The target was small ribosomal subunit protein bS6 from Acidobacteriota.

Target sequence: MRRYETIFIASPTLTDEQSDELVKQYEGIIAEQGGELLKTDKWGRKKLAYEVQKFSEGYYTLFEMNAGPDLIHELERRFRNNDAVIKYLSVRMDVAEKAAGRTKQRIEREAKRKAQAGIKERSAEEVMG

Starting binder: QTKEEQFVTFELLALIYARPFGMTKEEVKEILKEYPEETKGYFNMTLEEQEKILFKVYEEINQ

Modelled complex:
Amino acid sequence: MRRYETIFIASPTLTDEQSDELVKQYEGIIAEQGGELLKTDKWGRKKLAYEVQKFSEGYYTLFEMNAGPDLIHELERRFRNNDAVIKYLSVRMDVAEKAAGRTKQRIEREAKRKAQAGIKERSAEEVMG
Amino acid sequence: QTKEEQFVTFELLALIYARPFGMTKEEVKEILKEYPEETKGYFNMTLEEQEKILFKVYEEINQ
Repeated sequence: MRRYETIFIASPTLTDEQSDELVKQYEGIIAEQGGELLKTDKWGRKKLAYEVQKFSEGYYTLFEMNAGPDLIHELERRFRNNDAVIKYLSVRMDVAEKAAGRTKQRIEREAKRKAQAGIKERSAEEVMG
Repeated sequence: QTKEEQFVTFELLALIYARPFGMTKEEVKEILKEYPEETKGYFNMTLEEQEKILFKVYEEINQ
């Protein structure tokens, strides 16, 4: 089993009660499929980051869980088959953490190289000019 | 699948990366280039639009 985060966005046509019930339904599926639900974070009704769509907002929910890949596939299958679910995304967090670390190191090395190249180039300009 | 769906996918990826790893906006933009099918709609926007969306993501995280 691995640590996953799953975010899904539910239709703004749902009432708050209908949204809460849908979240409980997915919490039940996670447990039924043998997952360990660590946290449910209900962000409520939020505007989408990009406003050019049929829907300009939705209900955001984040699940933190320990799960196997079969659970994630089943959860995503259920999202795909539910008309009330606008969008979803699952990320394996050990993979994400390693990728984030590599990206931070690359940016640090590139910034250091650019600073050193700028110093080196300015020294050449001073000698020639 | 659509360009609009790719913009929302970018938002979700950014929320997942920006929260737990202490990443700056620059770092998040760099990591999300590793998801080209999910984020190409975002990177096709103007730099101004890109920054507006990313600012909104970070504003929500700081709530």

All structures here were computed, not measured, as was every verdict on whether a change strengthened binding, weakened it or left it alone.

## F7->L

In the binder's first helix, F7 lay against Y50 in a target loop. With leucine there, computed binding went up. L7 kept that contact, and the binder's E4 and V8 also reached Y50, although M45 lost it. A smaller, nonaromatic side chain may have let the helix settle more comfortably against the tyrosine. This design became the template, the basis for further changes.

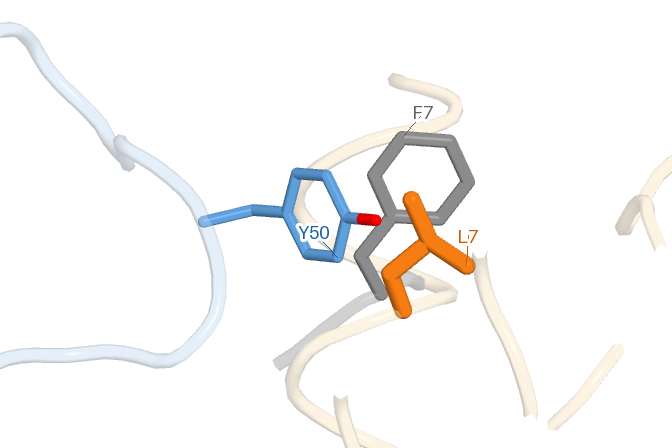
F7->L beside target Y50, with the old side chain gray, the new one orange and target residues blue. Dashes in these pictures mark polar contacts in a single prediction; only those that persist from model to model count as bonds in the text.

## L7->Y

Tyrosine then replaced the leucine that touched target Y50. Predicted affinity decreased, so L7 stayed. Y7 still met Y50, but the binder's V8 no longer did, and its L15 lost target I7. Since leucine outperformed both aromatic residues, a ring was probably too bulky here.

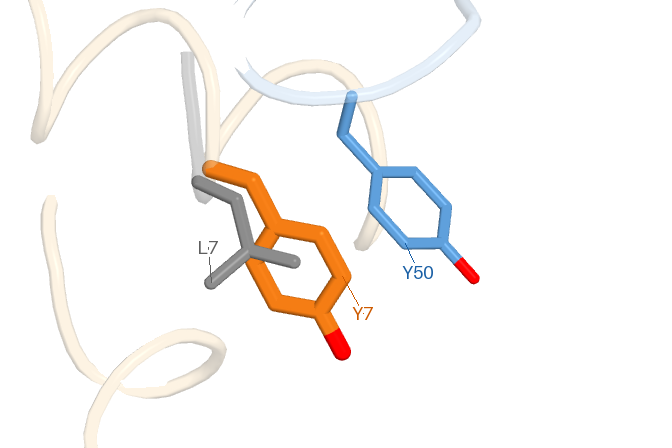
L7->Y next to target Y50.

## K52->H

K52, in the binder's fourth helix, hydrogen-bonded to the backbone of target A49 and rested on Y50. Histidine left computed binding about level and was not kept. It preserved both interactions and added packing against A49, so either side chain seemed able to do the job.

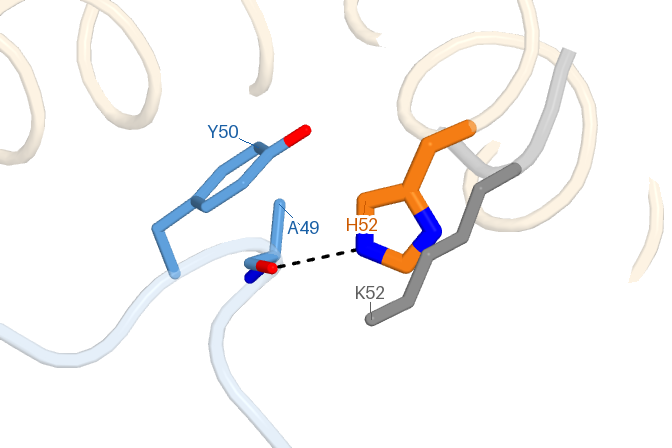
K52->H with target A49 and Y50.

## K56->H

One turn along, the binder's K56 hydrogen-bonded to the backbone of target K47 and touched L48 and A49. Predicted affinity increased with histidine. H56 retained these contacts and also packed against K47. Elsewhere, the binder's E4 moved from target Y50 to V52 and the Q53 backbone, and its R19 reached L62. A compact, largely neutral ring may have suited this lysine-bearing loop better than another flexible positive charge. The template now carried F7->L + K56->H.

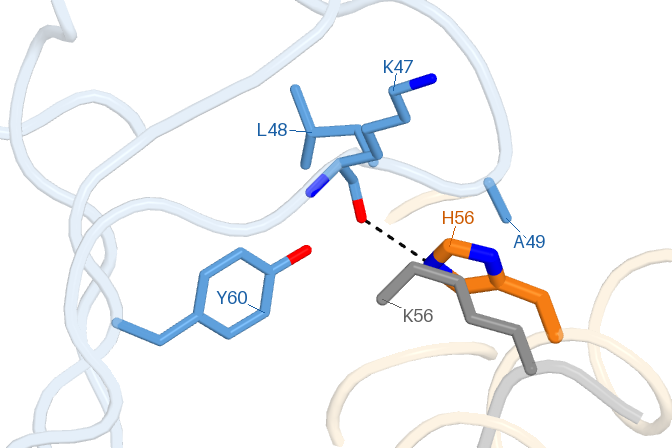
K56->H among target K47, L48, A49 and Y60.

## E60->W

Farther down that helix, E60 formed a salt bridge with target K46. Swapping it for tryptophan made little difference to computed binding, and the template stood. The indole spread over target W43, K46 and Y60, perhaps repaying the lost charge pair with nonpolar contact.

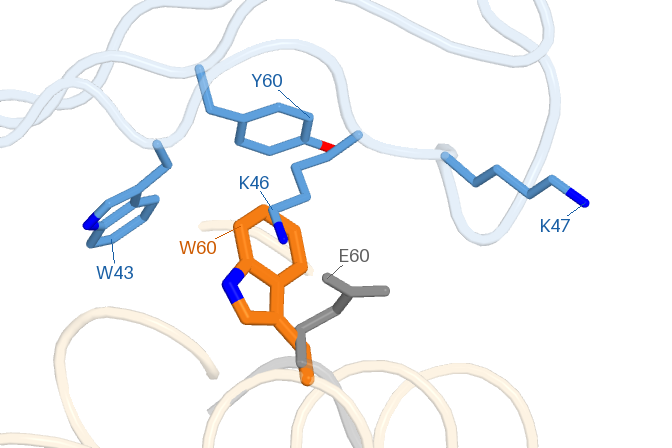
E60->W near target W43, K46, K47 and Y60.

## E34->D

In the binder's second helix, E34 paired with R106 on a target helix. Predicted affinity held steady with aspartate, which was not adopted. The shorter acid made no lasting contact with the target, suggesting that the salt bridge had contributed little.

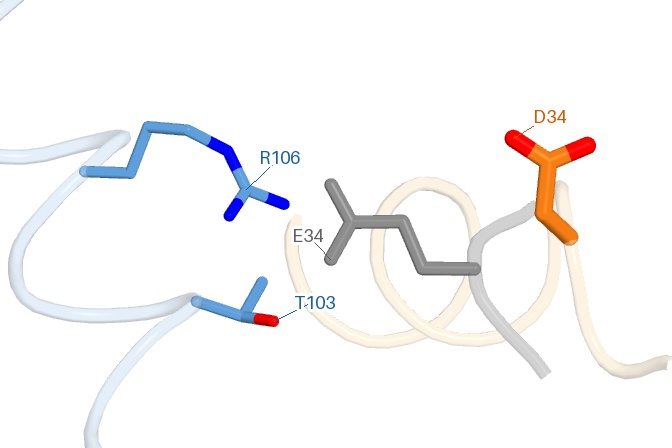
E34->D with target T103 and R106.

## I53->R

The binder's I53, in the fourth helix, nestled against target A49 and Y50. Arginine sent computed binding sharply down and was rejected. R53 touched Y50 and hydrogen-bonded to the A49 backbone, but the packing on A49 was gone, as was the bond from binder E4 to target Q53. A long, charged chain was probably a poor substitute for a compact hydrophobic one.

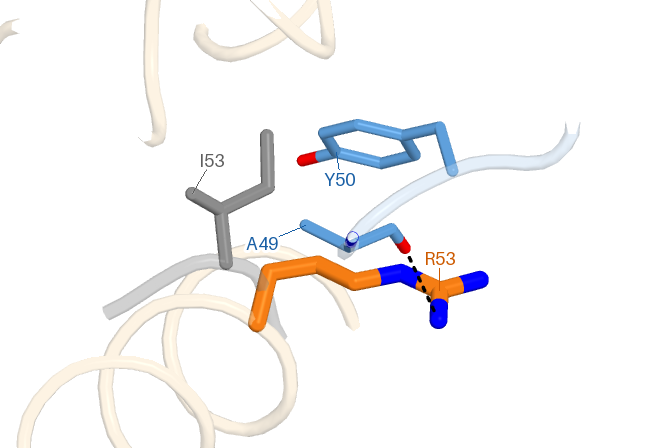
I53->R facing target A49 and Y50.

## E27->Q

E27, in the binder's second helix, lay against target K104 and I107. Its neutral counterpart, glutamine, gave much the same predicted affinity, and the template kept E27. Q27 touched only I107, so neither the charge nor this contact with K104 appeared essential.

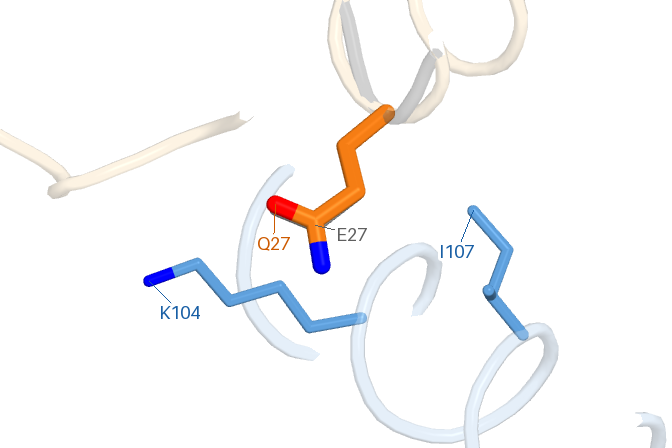
E27->Q alongside target K104 and I107.

## I16->V

From the binder's first helix, I16 contacted target I7, V91 and M93. Trimming it to valine left computed binding essentially unchanged, and the change was set aside. V16 lost I7 but held V91 and M93, apparently enough to cover this hydrophobic patch.

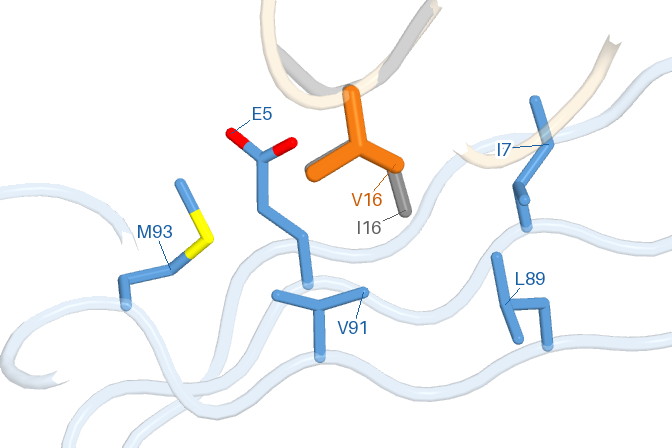
I16->V amid target E5, I7, L89, V91 and M93.

## I53->M

This design put methionine in place of the binder isoleucine that sat on target A49 and Y50. Predicted affinity decreased steeply, and I53 remained. M53 touched the same residues, so the local contacts did not explain the drop, though binder E4 lost target V52 and Q53. Taken with the arginine result, this suggested that the position needed isoleucine's short, branched shape, and that being hydrophobic was not enough.

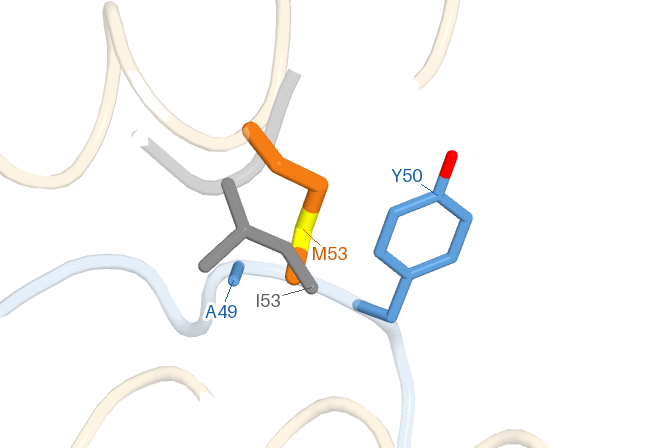
I53->M against target A49 and Y50.

## P20->Q

P20, in the loop after the binder's first helix, only grazed target M93. Computed binding hardly moved with glutamine, so the proline was retained. Q20 hydrogen-bonded to target E5 and E64 and touched L62, but the binder's E11, L12 and L15 lost contact with target Y60, K87 and I7, respectively. The gains and losses may have cancelled.

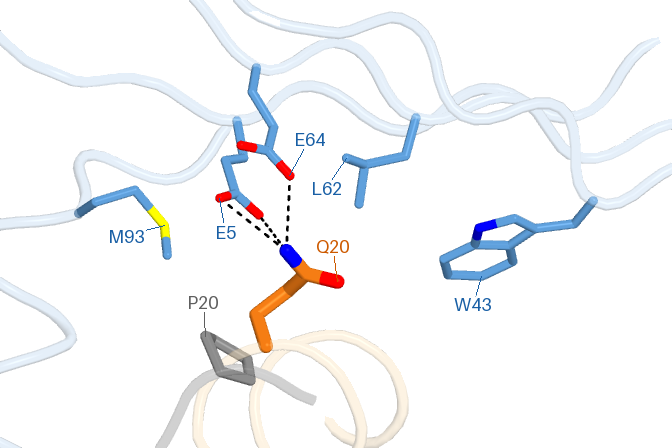
P20->Q with target E5, W43, L62, E64 and M93.

## V8->A

Early in the first helix, the binder's V8 touched target V52 and K87. Alanine brought no real shift in predicted affinity and was not carried forward. A8 kept K87 and lost V52, while the backbone of binder E5 gained a hydrogen bond to K87. Bulk seemed optional here.

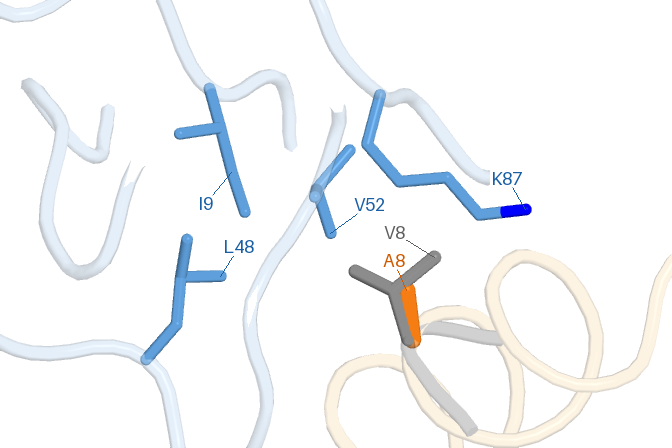
V8->A near target I9, L48, V52 and K87.

## Y17->F

The binder's Y17 leaned on A96 in the target helix. After the change to phenylalanine, computed binding stayed where it was, as did the template. F17 made the same contact, implying that the hydroxyl added little.

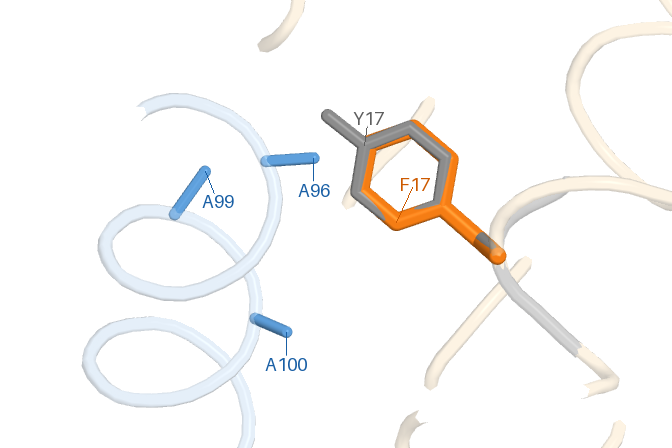
Y17->F beside target A96, A99 and A100.

## E11->R

E11, midway along the binder's first helix, hydrogen-bonded to the target's A49 backbone and to Y60, on which it also packed. Reversing the charge with arginine drove computed binding down, and the design was dropped. R11 made neither bond and touched L48 instead, while the start of the helix shifted toward target F55. The likely cause was that arginine, a hydrogen-bond donor, could not replace a carboxylate as an acceptor.

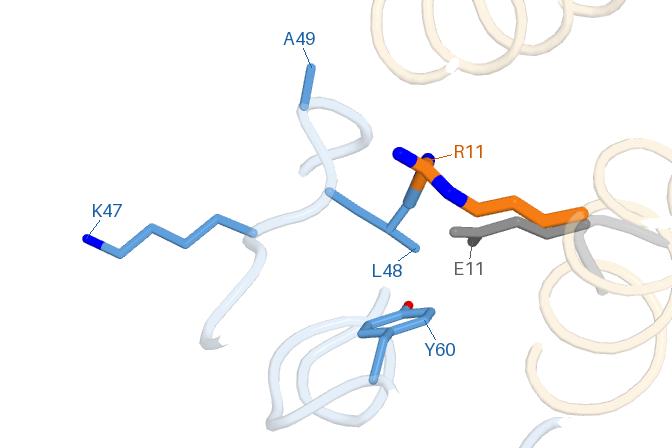
E11->R with target K47, L48, A49 and Y60.

## E34->F

Phenylalanine was tried in place of binder E34, the salt-bridge partner of target R106. Predicted affinity was about the same, and the template was left alone. Like aspartate, F34 found no stable contact on the target, which again suggested a peripheral position.

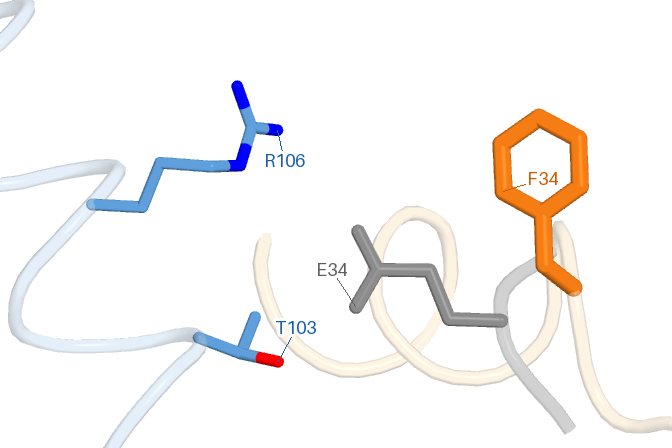
E34->F near target T103 and R106.

## E27->P

Proline replaced E27, which touched target K104 and I107 from the binder's second helix. The result was a decrease in predicted affinity, so glutamate stayed. P27 kept only I107, but so had glutamine, without penalty. This time the binder also lost the F21 backbone hydrogen bond to K104 and the E30 contact with I107. Proline's constrained backbone and missing amide hydrogen probably disturbed the helix and the preceding loop.

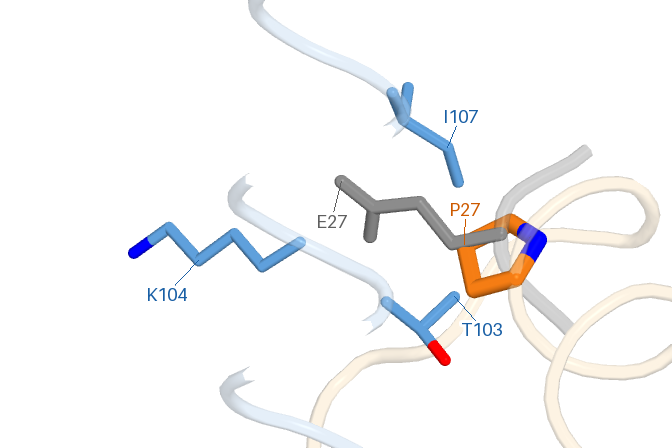
P27 and the glutamate it replaced, with target T103, K104 and I107.

## F21->A

From that binder loop, F21 lay across target M93, A96, E97 and A100, and its backbone hydrogen-bonded to K104. Computed binding went far down with alanine, which was discarded. A21 merely brushed K104, having lost both the packing and the bond. The ring had most likely anchored the loop on a stretch of helix where small alanines left room for it.

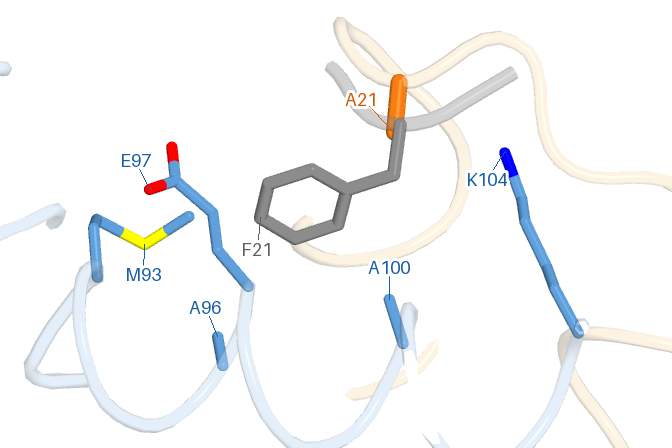
F21->A against target M93, A96, E97, A100 and K104.

## E30->R

The binder's E30, in the second helix, formed a salt bridge with target R106 and touched I107. Arginine left predicted affinity roughly unchanged and did not enter the template. R30 paired with target E110 instead and lay along T103 and I107. With both charges nearby, the target helix seemed to offer a partner either way.

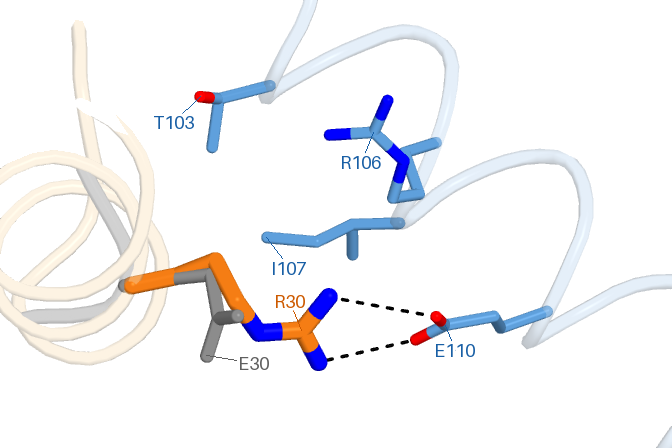
R30 and the glutamate it replaced, with target T103, R106, I107 and E110.

## The best design and what the target wanted

The best design was F7->L + K56->H, whose predicted affinity was far above that of the starting binder, with a confidently modelled interface.

Final binder: QTKEEQLVTFELLALIYARPFGMTKEEVKEILKEYPEETKGYFNMTLEEQEKILFHVYEEINQ

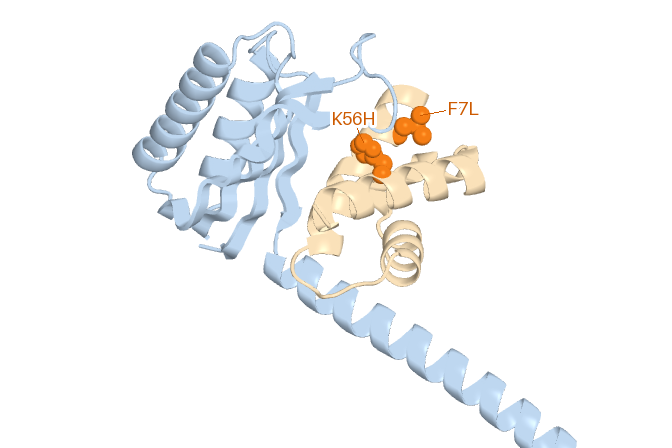
The final complex, with the target pale blue, the binder pale orange and the side chains that differed from the start as orange spheres.

Around the target's K47 to Y50 loop, the predictions favored compact, well-fitted binder side chains: leucine over an aromatic ring at 7, branched isoleucine at 53 and histidine over lysine at 56. They also favored E11, a hydrogen-bond acceptor for the target's A49 backbone and Y60. On the target helix, they favored the large ring of F21 over A96 and A100.

Between these sites, the binder's hydrophobic L12, L13, L15 and I16 covered the target's sheet, and its R19 paired with target E5 and E64. Of these, only I16 was varied, so the importance of the others was inferred from contacts alone.

Binder positions 8, 16, 17, 20 and 52 tolerated the changes tried, and the salt bridges from 30, 34 and 60 appeared dispensable. Extra contacts alone did not ensure an increase in predicted affinity. The predictions argued against arginine at 11, proline at 27 and, most strongly, long flexible side chains at 53 or the loss of the ring at 21.